Engineer: The target is a bacterial response regulator: MAVKRKKIVLIVDNNRDIRSYLRHLLQSSFDEYDLELFTEASSDTALKTIKEKNGAIDLVFTNIERPGIDGYTFIHAVKQKYPHISIIICSGSARRGDLEEMSQDNLIVGYIRKPIKDQVFISQVRSIFDAQNLVRIGFEKRDG

The starting nanobody, numbered sequentially along its chain, is: EVQLVESGGGLVQAGGSLRLSCVASGITIGFFPYAWYRQPPGNERDWVATILREVATYADSVKGRFTVSRDNAKNTLYLQMNSLEPEDTATYYCWDISDDIWGQGTLVTVSS

Predicted complex (target, then binder):
């Protein structure tokens, strides 16, 4: 009996239907992992969740366009404290050039355009999980 | 206007090597995830390899023989294929996963 590798994922999007959709897509597409999933509607609650986990999160999926603290400000706040967390942006309107700059600054590892295509989402998450698994020996996991 | 163009395919004898290129225009490859797929004659498109930043992963059938790399100065993704086998015969495609853009493919034929 093999022990499944654990992945902790946080979904941040102000749209409840998107949070529900992405939760189900992750659960159905990555059953080879022991997934622990969190969903949050705002940057404030997402930052609280990350703090409560002491930054022990493998992947954050976040939109940009939302009320309150926007997604860009959220990403900077997260990466300032927890540079090890991988972040994917999901946006309908972000310019590729802005996303490229953030990637060069090591703020994000990918992006997904809305409307979300299942194959694109699954392939992107799988590539990130695979990359994490290969470098994990040198990277100690989130501190408890 | 946004394109991925594969090149470097051709006819090669078993045991040989080829290097495929995927040149992007209208976008910058950067550090975002890209993949190589292949479609053998008369059948389905199969995953070959993915690169995210500097980290590459490979299908079991090509592991140890194929290497993915990128050259951001040339805005180009590469697939180095060594120890080629007739089963590697396929049209090879590159895929910008994030923007869901496919190239048109380049044919590789490996003869025994």
């Amino acid at each position: 009996m093999a022990v499944k590798r654990k992945k902790i994922v946080l979904i941040v999007d102000n749209n409840r239907d998107i949070r529900s959709y992405l939760r189900h897509l992750l659960q159905s597409s990555f059953d080879e992992y022991d997934l622990e999933l969190f969903t949050e509607a705002s940057s404030d609650t997402a930052l609280k969740t990350i703090k409560e986990k002491n930054g022990a999160i493998d992947l954050v999926f976040t939109n940009i366009e939302r009320p309150g603290i926007d997604g860009y400000t959220f990403i900077h706040a997260v990466k300032q404290k927890y540079p090890h967390i991988s972040i994917i942006i999901c946006s309908g309107s972000a310019r590729r050039g802005d996303l490229e700059e953030m990637s060069q600054d090591n703020l994000i590892v990918g992006y997904i355009r809305k409307p979300i295509k299942d194959q694109v989402f699954i392939s992107q998450v799988r590539s990130i999980f695979d990359a994490q698994n290969l470098v994990r020996i040198g990277f100690e996991k989130r501190d408890g | 206007e946004v394109q991925l163009v594969e090149s470097g395919g051709g006819l090669v004898q078993a045991g040989g090597s080829l290097r495929l290129s995927c040149v992007a225009s209208g976008i910058t490859i950067g550090f975002f995830p890209y993949a190589w797929y292949r479609q053998p004659p008369g059948n389905e498109r199969d995953w070959v390899a993915t690169i995210l930043r500097e980290v590459a992963t490979y299908a079991d059938s090509v592991k140890g023989r194929f290497t993915v790399s990128r050259d951001n100065a040339k805005n180009t993704l590469y697939l180095q294929m060594n120890s080629l086998e007739p089963e590697d015969t396929a049209t090879y495609y590159c895929w910008d996963i994030s923007d869901d853009i496919w190239g048109q493919g380049t044919l590789v034929t490996v003869s025994s």

Analyst: All structures and outcomes here are computed predictions, not measurements.

Engineer: The first variant makes the binder substitutions Val55→Ile and Ile97→Met. Val55 touches target Ala131 and Leu134, and Ile97 touches target Ser123 and Gln124. What is expected for binding?

Analyst: Likely improved, so both enter the running best. Ile55 meets target Ala131 and Val135, while Met97 keeps the old contacts and adds a backbone hydrogen bond to target Gln124. Either substitution may improve the fit.

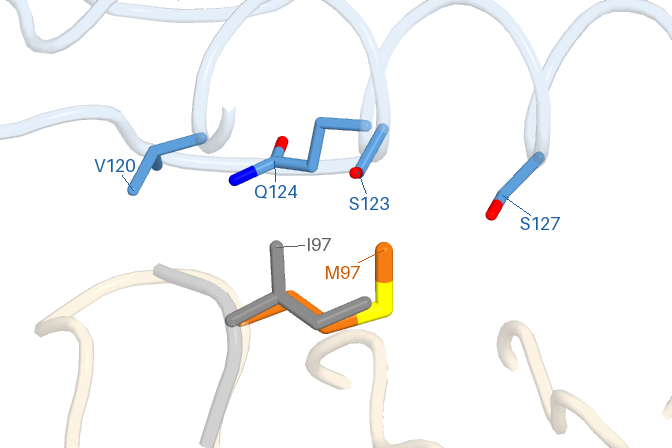
Ile97→Met near target Ser123 and Gln124, with the old side chain gray, the new one orange and target residues blue. Only one of the repeated predictions is pictured each time, with dashes for its possible hydrogen bonds; the text follows the consensus of the predictions, so the two can differ.

Engineer: Do Trp95→Tyr and Ser98→Tyr raise, lower or preserve binding? Trp95 rests against target Val120 and Ser123, and Ser98 hydrogen-bonds to the backbone of target Tyr111.

Analyst: They lower predicted binding sharply. Tyr95 keeps only target Val120. Tyr98 bonds to the backbone of target Ala94 instead and touches Leu99 and Tyr111 through Arg113. The added contacts apparently cannot replace the original fit.

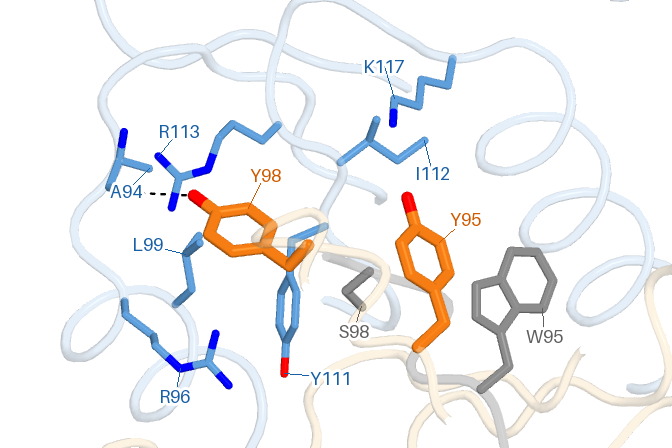
Trp95→Tyr and Ser98→Tyr with target Ala94, Leu99, Tyr111 and Arg113.

Engineer: How does Met97→Ile with Ser98→Asn fare? The old residues bond to target Gln124 and Tyr111, respectively.

Analyst: Far worse, by prediction. Both bonds disappear, which may explain it, although Asn98 forms its own to target Gln124.

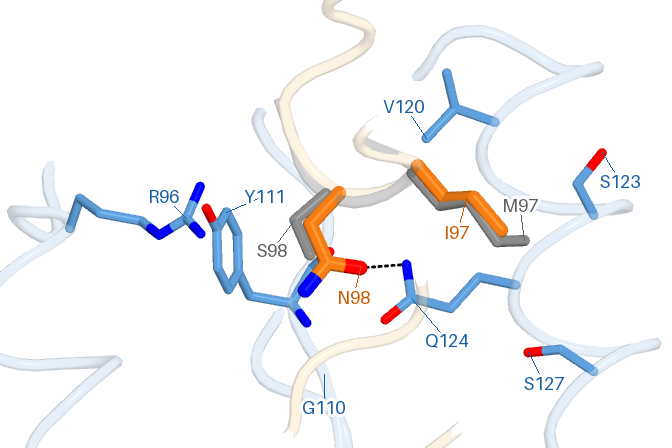
Met97→Ile and Ser98→Asn with target Tyr111, Ser123 and Gln124.

Engineer: What is expected of Arg53→Asn with Met97→Pro? Arg53 bonds to target Asn106 and the Ser103 backbone, and Met97 to target Gln124.

Analyst: Binding is likely much impaired, and no reliable placement emerges. Asparagine has less reach than arginine, and proline constrains the backbone and cannot donate a hydrogen bond, so either could be responsible.

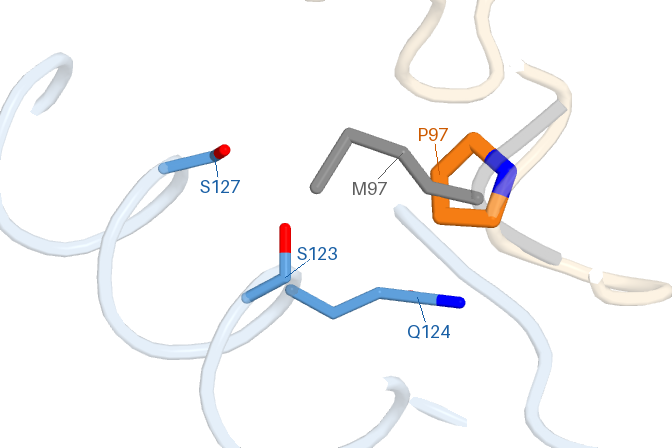
Met97→Pro with target Ser123, Gln124 and Ser127.

Engineer: Which way do Thr28→Ala and Ser98→Gly move binding? Thr28 contacts target Arg96 and Glu100, and Ser98 lies against target Tyr111.

Analyst: They lower it greatly in the prediction. Ala28 retains a backbone bond to target Arg96 but loses Glu100, while Gly98 trades target Tyr111 for a backbone bond with Arg113. Trimming both side chains may loosen the loops.

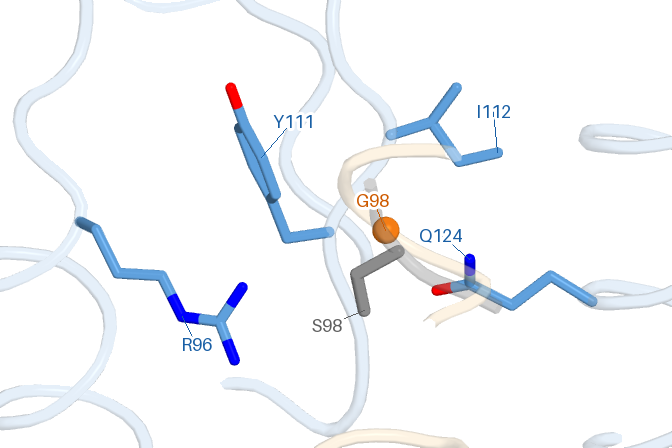
Ser98→Gly with target Arg96, Tyr111 and Ile112.

Engineer: How do Pro33→Ser and Thr57→Asp fare? Pro33 touches target Gln124, and Thr57 touches target Asp130 and Leu134.

Analyst: They are predicted to fare far worse. Ser33 bonds to target Ser127, but Asp57 puts a negative charge beside target Asp130. Repulsion is plausible, though losing the rigid proline may also matter.

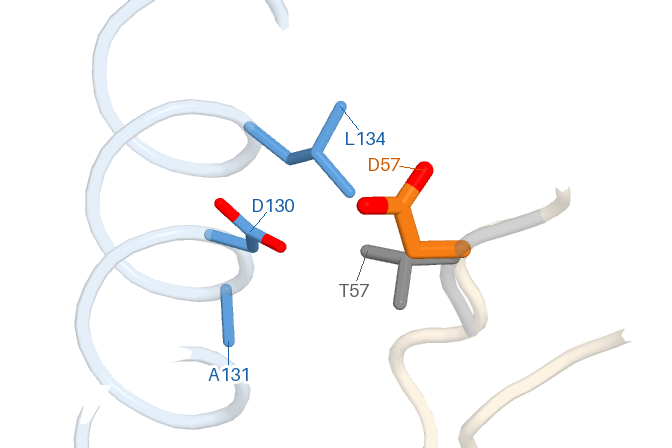
Thr57→Asp with target Asp130, Ala131 and Leu134.

Engineer: What is expected of Thr57→Asn alone, at that same patch?

Analyst: Likely much impaired. Asn57 keeps target Asp130 but loses Leu134. Asparagine is neutral, so repulsion cannot explain both replacements here. Each lacks threonine's branching methyl group, suggesting that nonpolar packing matters.

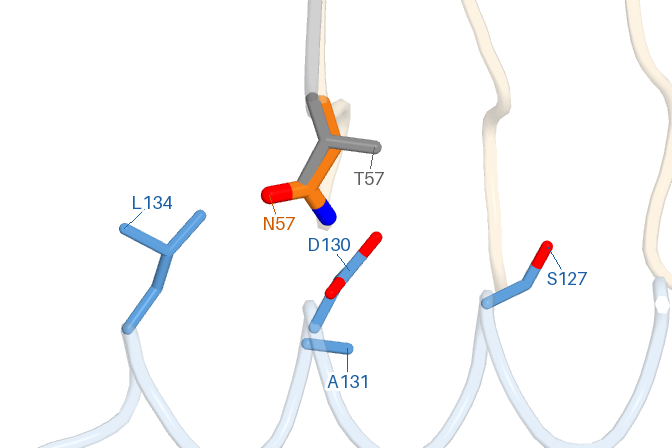
Thr57→Asn with target Asp130 and Leu134.

Engineer: What do Ile27→Trp and Arg53→Gln do to binding? Ile27 leans on target Arg96, and Arg53 bonds to target Ser103 and Asn106.

Analyst: They lower computed binding. Trp27 still meets target Arg96, and Gln53 keeps the bond to target Ser103 and touches Val109, but loses Asn106. Binder Thr28 also loses its contacts, so either loop could contribute.

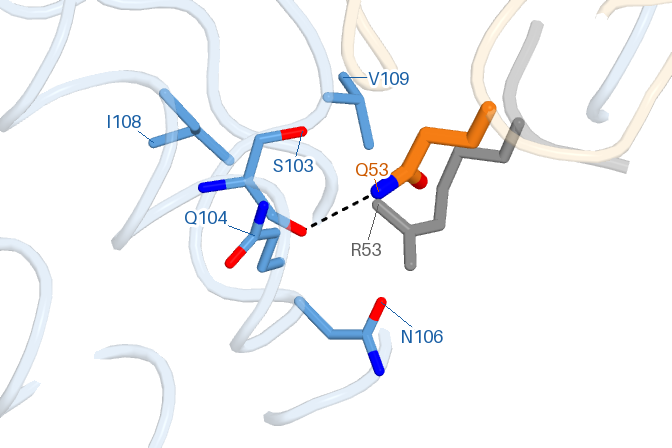
Arg53→Gln with target Ser103, Asn106 and Val109.

Engineer: How does Phe31→Trp with Ile55→Val compare? Phe31 touches target Gln104, and Ile55 touches target Ala131 and Val135.

Analyst: It is predicted to fare about equally, and the running best stays. Trp31 keeps target Gln104, while Val55 holds only target Ala131. Both positions seem to tolerate some change in hydrophobic size.

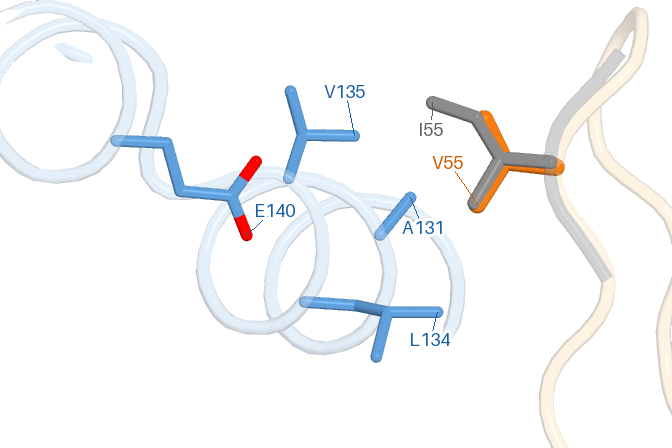
Ile55→Val with target Ala131, Leu134 and Val135.

Engineer: Give the expected outcome of Phe31→Leu alone, replacing the ring beside target Gln104.

Analyst: Likely comparable, so it is not kept. Leu31 touches target Glu100, Ser103 and Gln104 and makes a backbone bond to Ser103. These extra contacts bring no evident advantage.

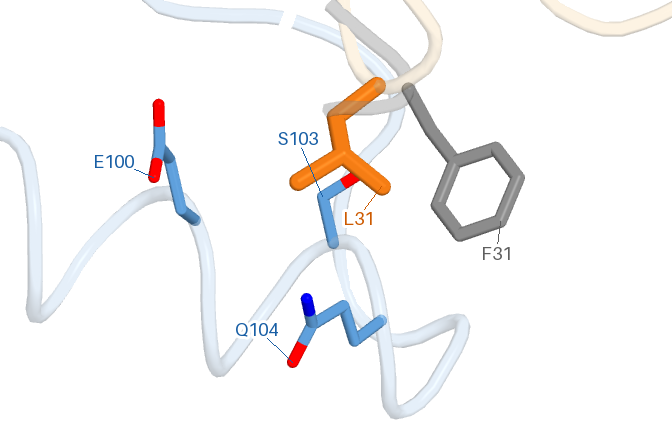
Phe31→Leu with target Glu100, Ser103 and Gln104.

Engineer: Do Phe32→Gln and Leu52→Glu raise, lower or preserve binding? Phe32 nestles among target Arg96, Leu99, Glu100, Ser103, Gly110 and Tyr111, and Leu52 meets target Ile128.

Analyst: They lower predicted binding steeply, leaving no dependable bound arrangement. Both put polar groups where hydrophobic side chains sit against the target, probably making it costly to shed water there.

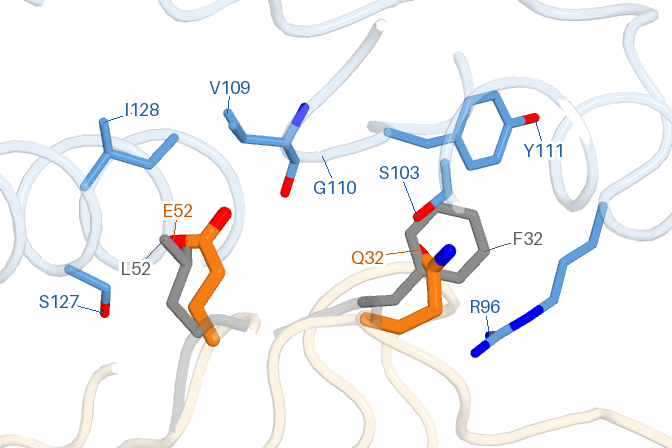
Phe32→Gln and Leu52→Glu laid onto the earlier design's pose, with target Ser103, Tyr111 and Ile128.

Engineer: How does Thr57→Ile fare, replacing the threonine against target Asp130 and Leu134?

Analyst: Better in the prediction, and it joins the running best. Ile57 contacts target Ser127, Asp130 and Ala131. It keeps threonine's branching but replaces the hydroxyl with hydrocarbon, which probably suits this helix face better than aspartate or asparagine does.

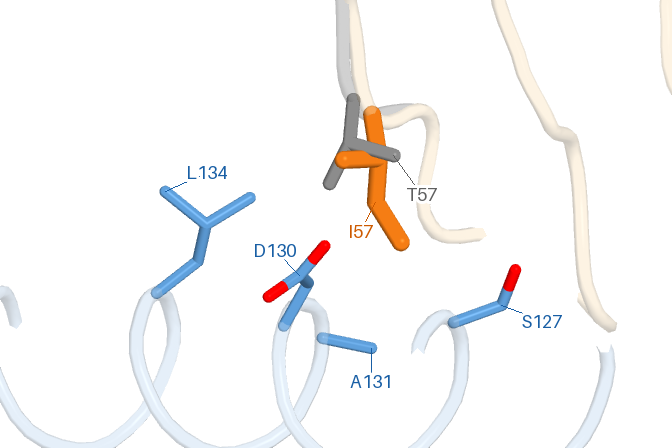
Thr57→Ile with target Ser127, Asp130 and Ala131.

Engineer: What is expected of Arg53→Ile with Ser98→Arg? Arg53 now contacts target Asn106 and Val109, and Ser98 bonds to the target's Tyr111 backbone.

Analyst: Likely severely impaired, with no trustworthy placement. Isoleucine's side chain cannot hydrogen-bond, and arginine may crowd serine's site, but these effects cannot be separated.

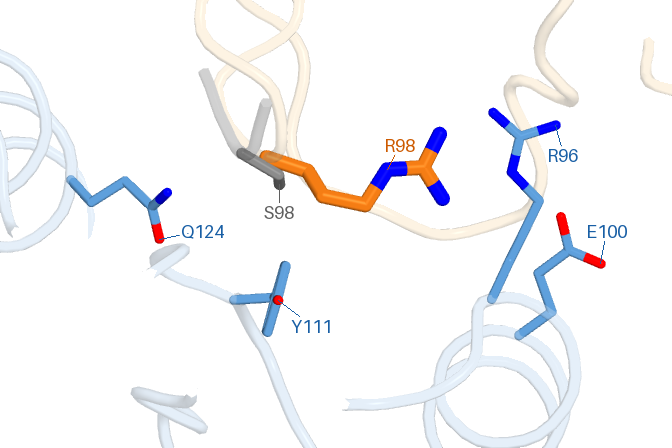
Ser98→Arg with target Arg96, Tyr111 and Gln124.

Engineer: Which way do Asp96→Tyr and Met97→Tyr move binding? Binder Asp96 forms a salt bridge with target Arg96, and Met97 lies along target Ser123 and Gln124.

Analyst: They lower modelled binding greatly, and the complex is uncertain. Losing the charge or forcing two bulky rings into CDR3 could explain it.

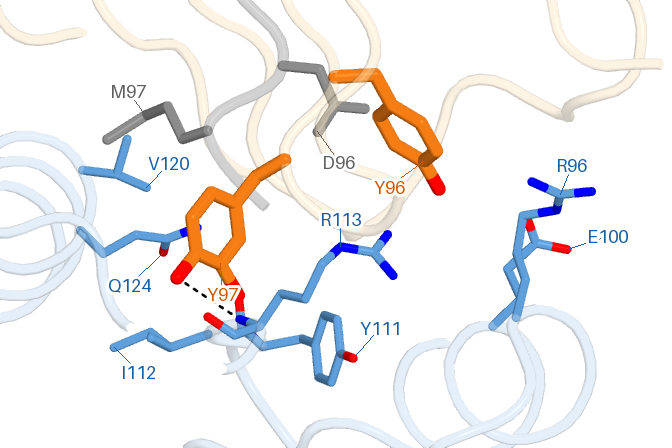
Asp96→Tyr and Met97→Tyr with target Arg96, Tyr111 and Gln124.

Engineer: How do Phe31→Leu and Tyr34→Met fare? Phe31 touches target Gln104, and Tyr34 hydrogen-bonds to target Arg96.

Analyst: They are predicted to fare better, and both enter the running best. Leu31 again adds target Glu100 and Ser103, while Met34 has no lasting contact. Binder Gly26 gains a backbone bond to target Arg96, and binder Thr28 switches its own to target Glu100, suggesting that CDR1 resettles. Leu31 alone is neutral in an earlier background, so the gain may involve Met34 or the combination.

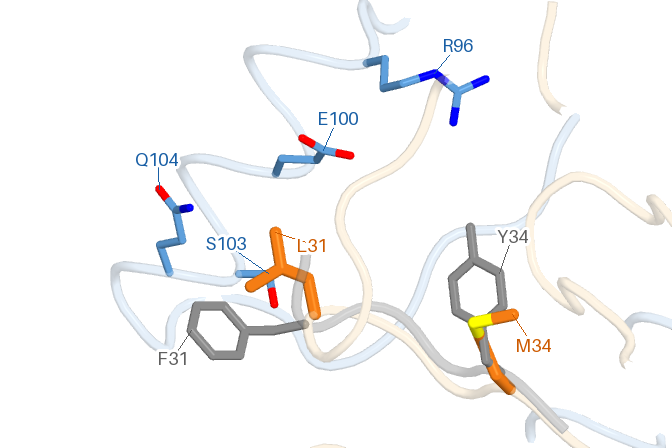
Phe31→Leu and Tyr34→Met with target Arg96, Glu100, Ser103 and Gln104.

Engineer: What is expected of Thr28→Ser with Ser98→Leu? Thr28 bonds to target Glu100, and Ser98 now to both target Tyr111 and Gln124.

Analyst: Likely much impaired, without a convincing bound structure. Leucine lacks serine's hydroxyl, and losing threonine's methyl might unsettle CDR1.

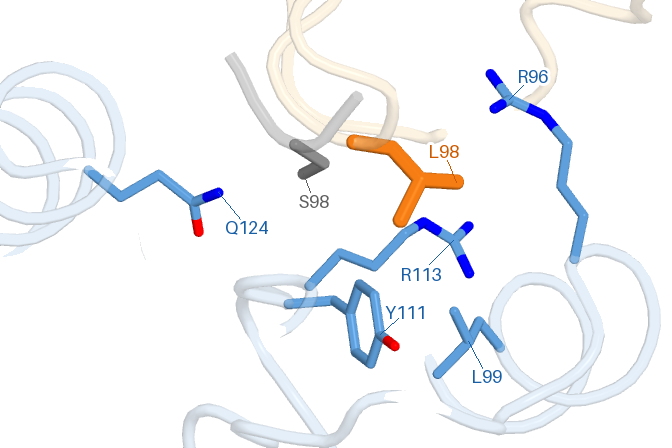
Ser98→Leu with target Tyr111, Arg113 and Gln124.

Engineer: What do Leu31→Met and Ser98→Tyr do to binding? Leu31 touches target Glu100, Ser103 and Gln104, and Ser98 bridges target Tyr111 and Gln124.

Analyst: They lower predicted binding sharply. Met31 only grazes target Ser103. Tyr98 presses against target Arg96, Leu99 and Tyr111 without serine's hydrogen bonds. CDR1 also loses its new bonds, suggesting a wider disturbance.

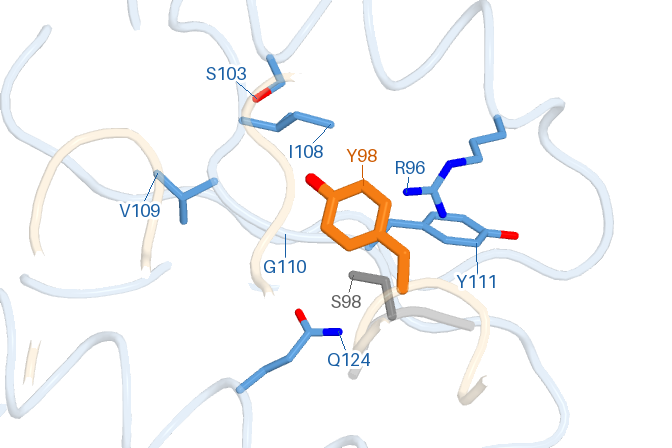
Ser98→Tyr with target Arg96, Tyr111 and Gln124.

Engineer: How does Arg53→Asn with Ile57→Thr fare? Arg53 bonds to target Ser103, Asn106 and Ile108, and Ile57 touches target Asp130 and Ala131.

Analyst: Far worse, by prediction. Asn53 merely brushes target Asn106, and Thr57 returns to target Asp130 and Leu134. The lost bonds and the reversal of a favorable substitution probably both contribute.

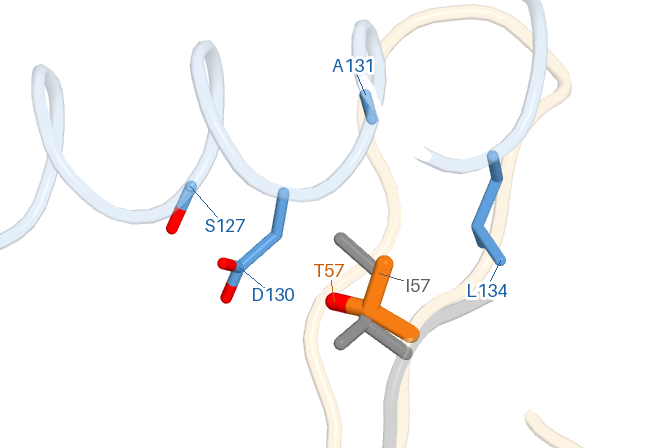
Ile57→Thr with target Asp130, Ala131 and Leu134.

Engineer: Which design is best overall?

Analyst: The one carrying Phe31→Leu, Tyr34→Met, Val55→Ile, Thr57→Ile and Ile97→Met. Its interface is confidently modelled, and it is predicted to bind far better than the start.

Its sequence is: EVQLVESGGGLVQAGGSLRLSCVASGITIGLFPMAWYRQPPGNERDWVATILREIAIYADSVKGRFTVSRDNAKNTLYLQMNSLEPEDTATYYCWDMSDDIWGQGTLVTVSS

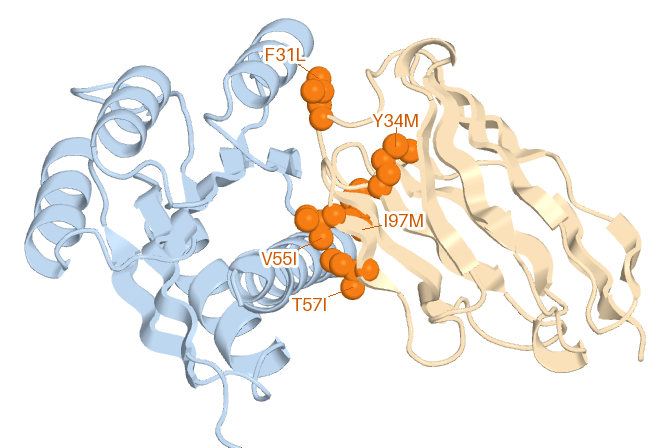
The final complex, with the target pale blue, the binder pale orange and side chains that differ from the start as orange spheres.

Engineer: What does this target want from a binder?

Analyst: The predictions favor hydrophobic CDR2 side chains at 52, 55 and 57, against target Ile128, Ala131 and Leu134. Position 57 has the cleanest evidence: isoleucine beats threonine, which far outdoes asparagine. They also favor keeping the long, polar Arg53 to bond with target Ser103, Asn106 and Ile108.

In CDR1, the favored design has aromatic Phe32 among target Leu99, Ile108 and Tyr111, Thr28 bonding to target Glu100, and Leu31 combined with Met34. In CDR3, nonpolar Trp95 and Met97 cover the helix around target Ser123, and small, polar Ser98 bonds to target Tyr111 and Gln124. Binder Asp99 pairs with target Arg96 and Arg113, and binder Asp100 with target Lys117, though neither aspartate is varied.

The predictions argue against aspartate or asparagine at binder position 57, polar replacements at 32 and 52 together, and replacing Arg53 or Ser98. Those last two always change alongside another residue, so their individual importance remains an inference.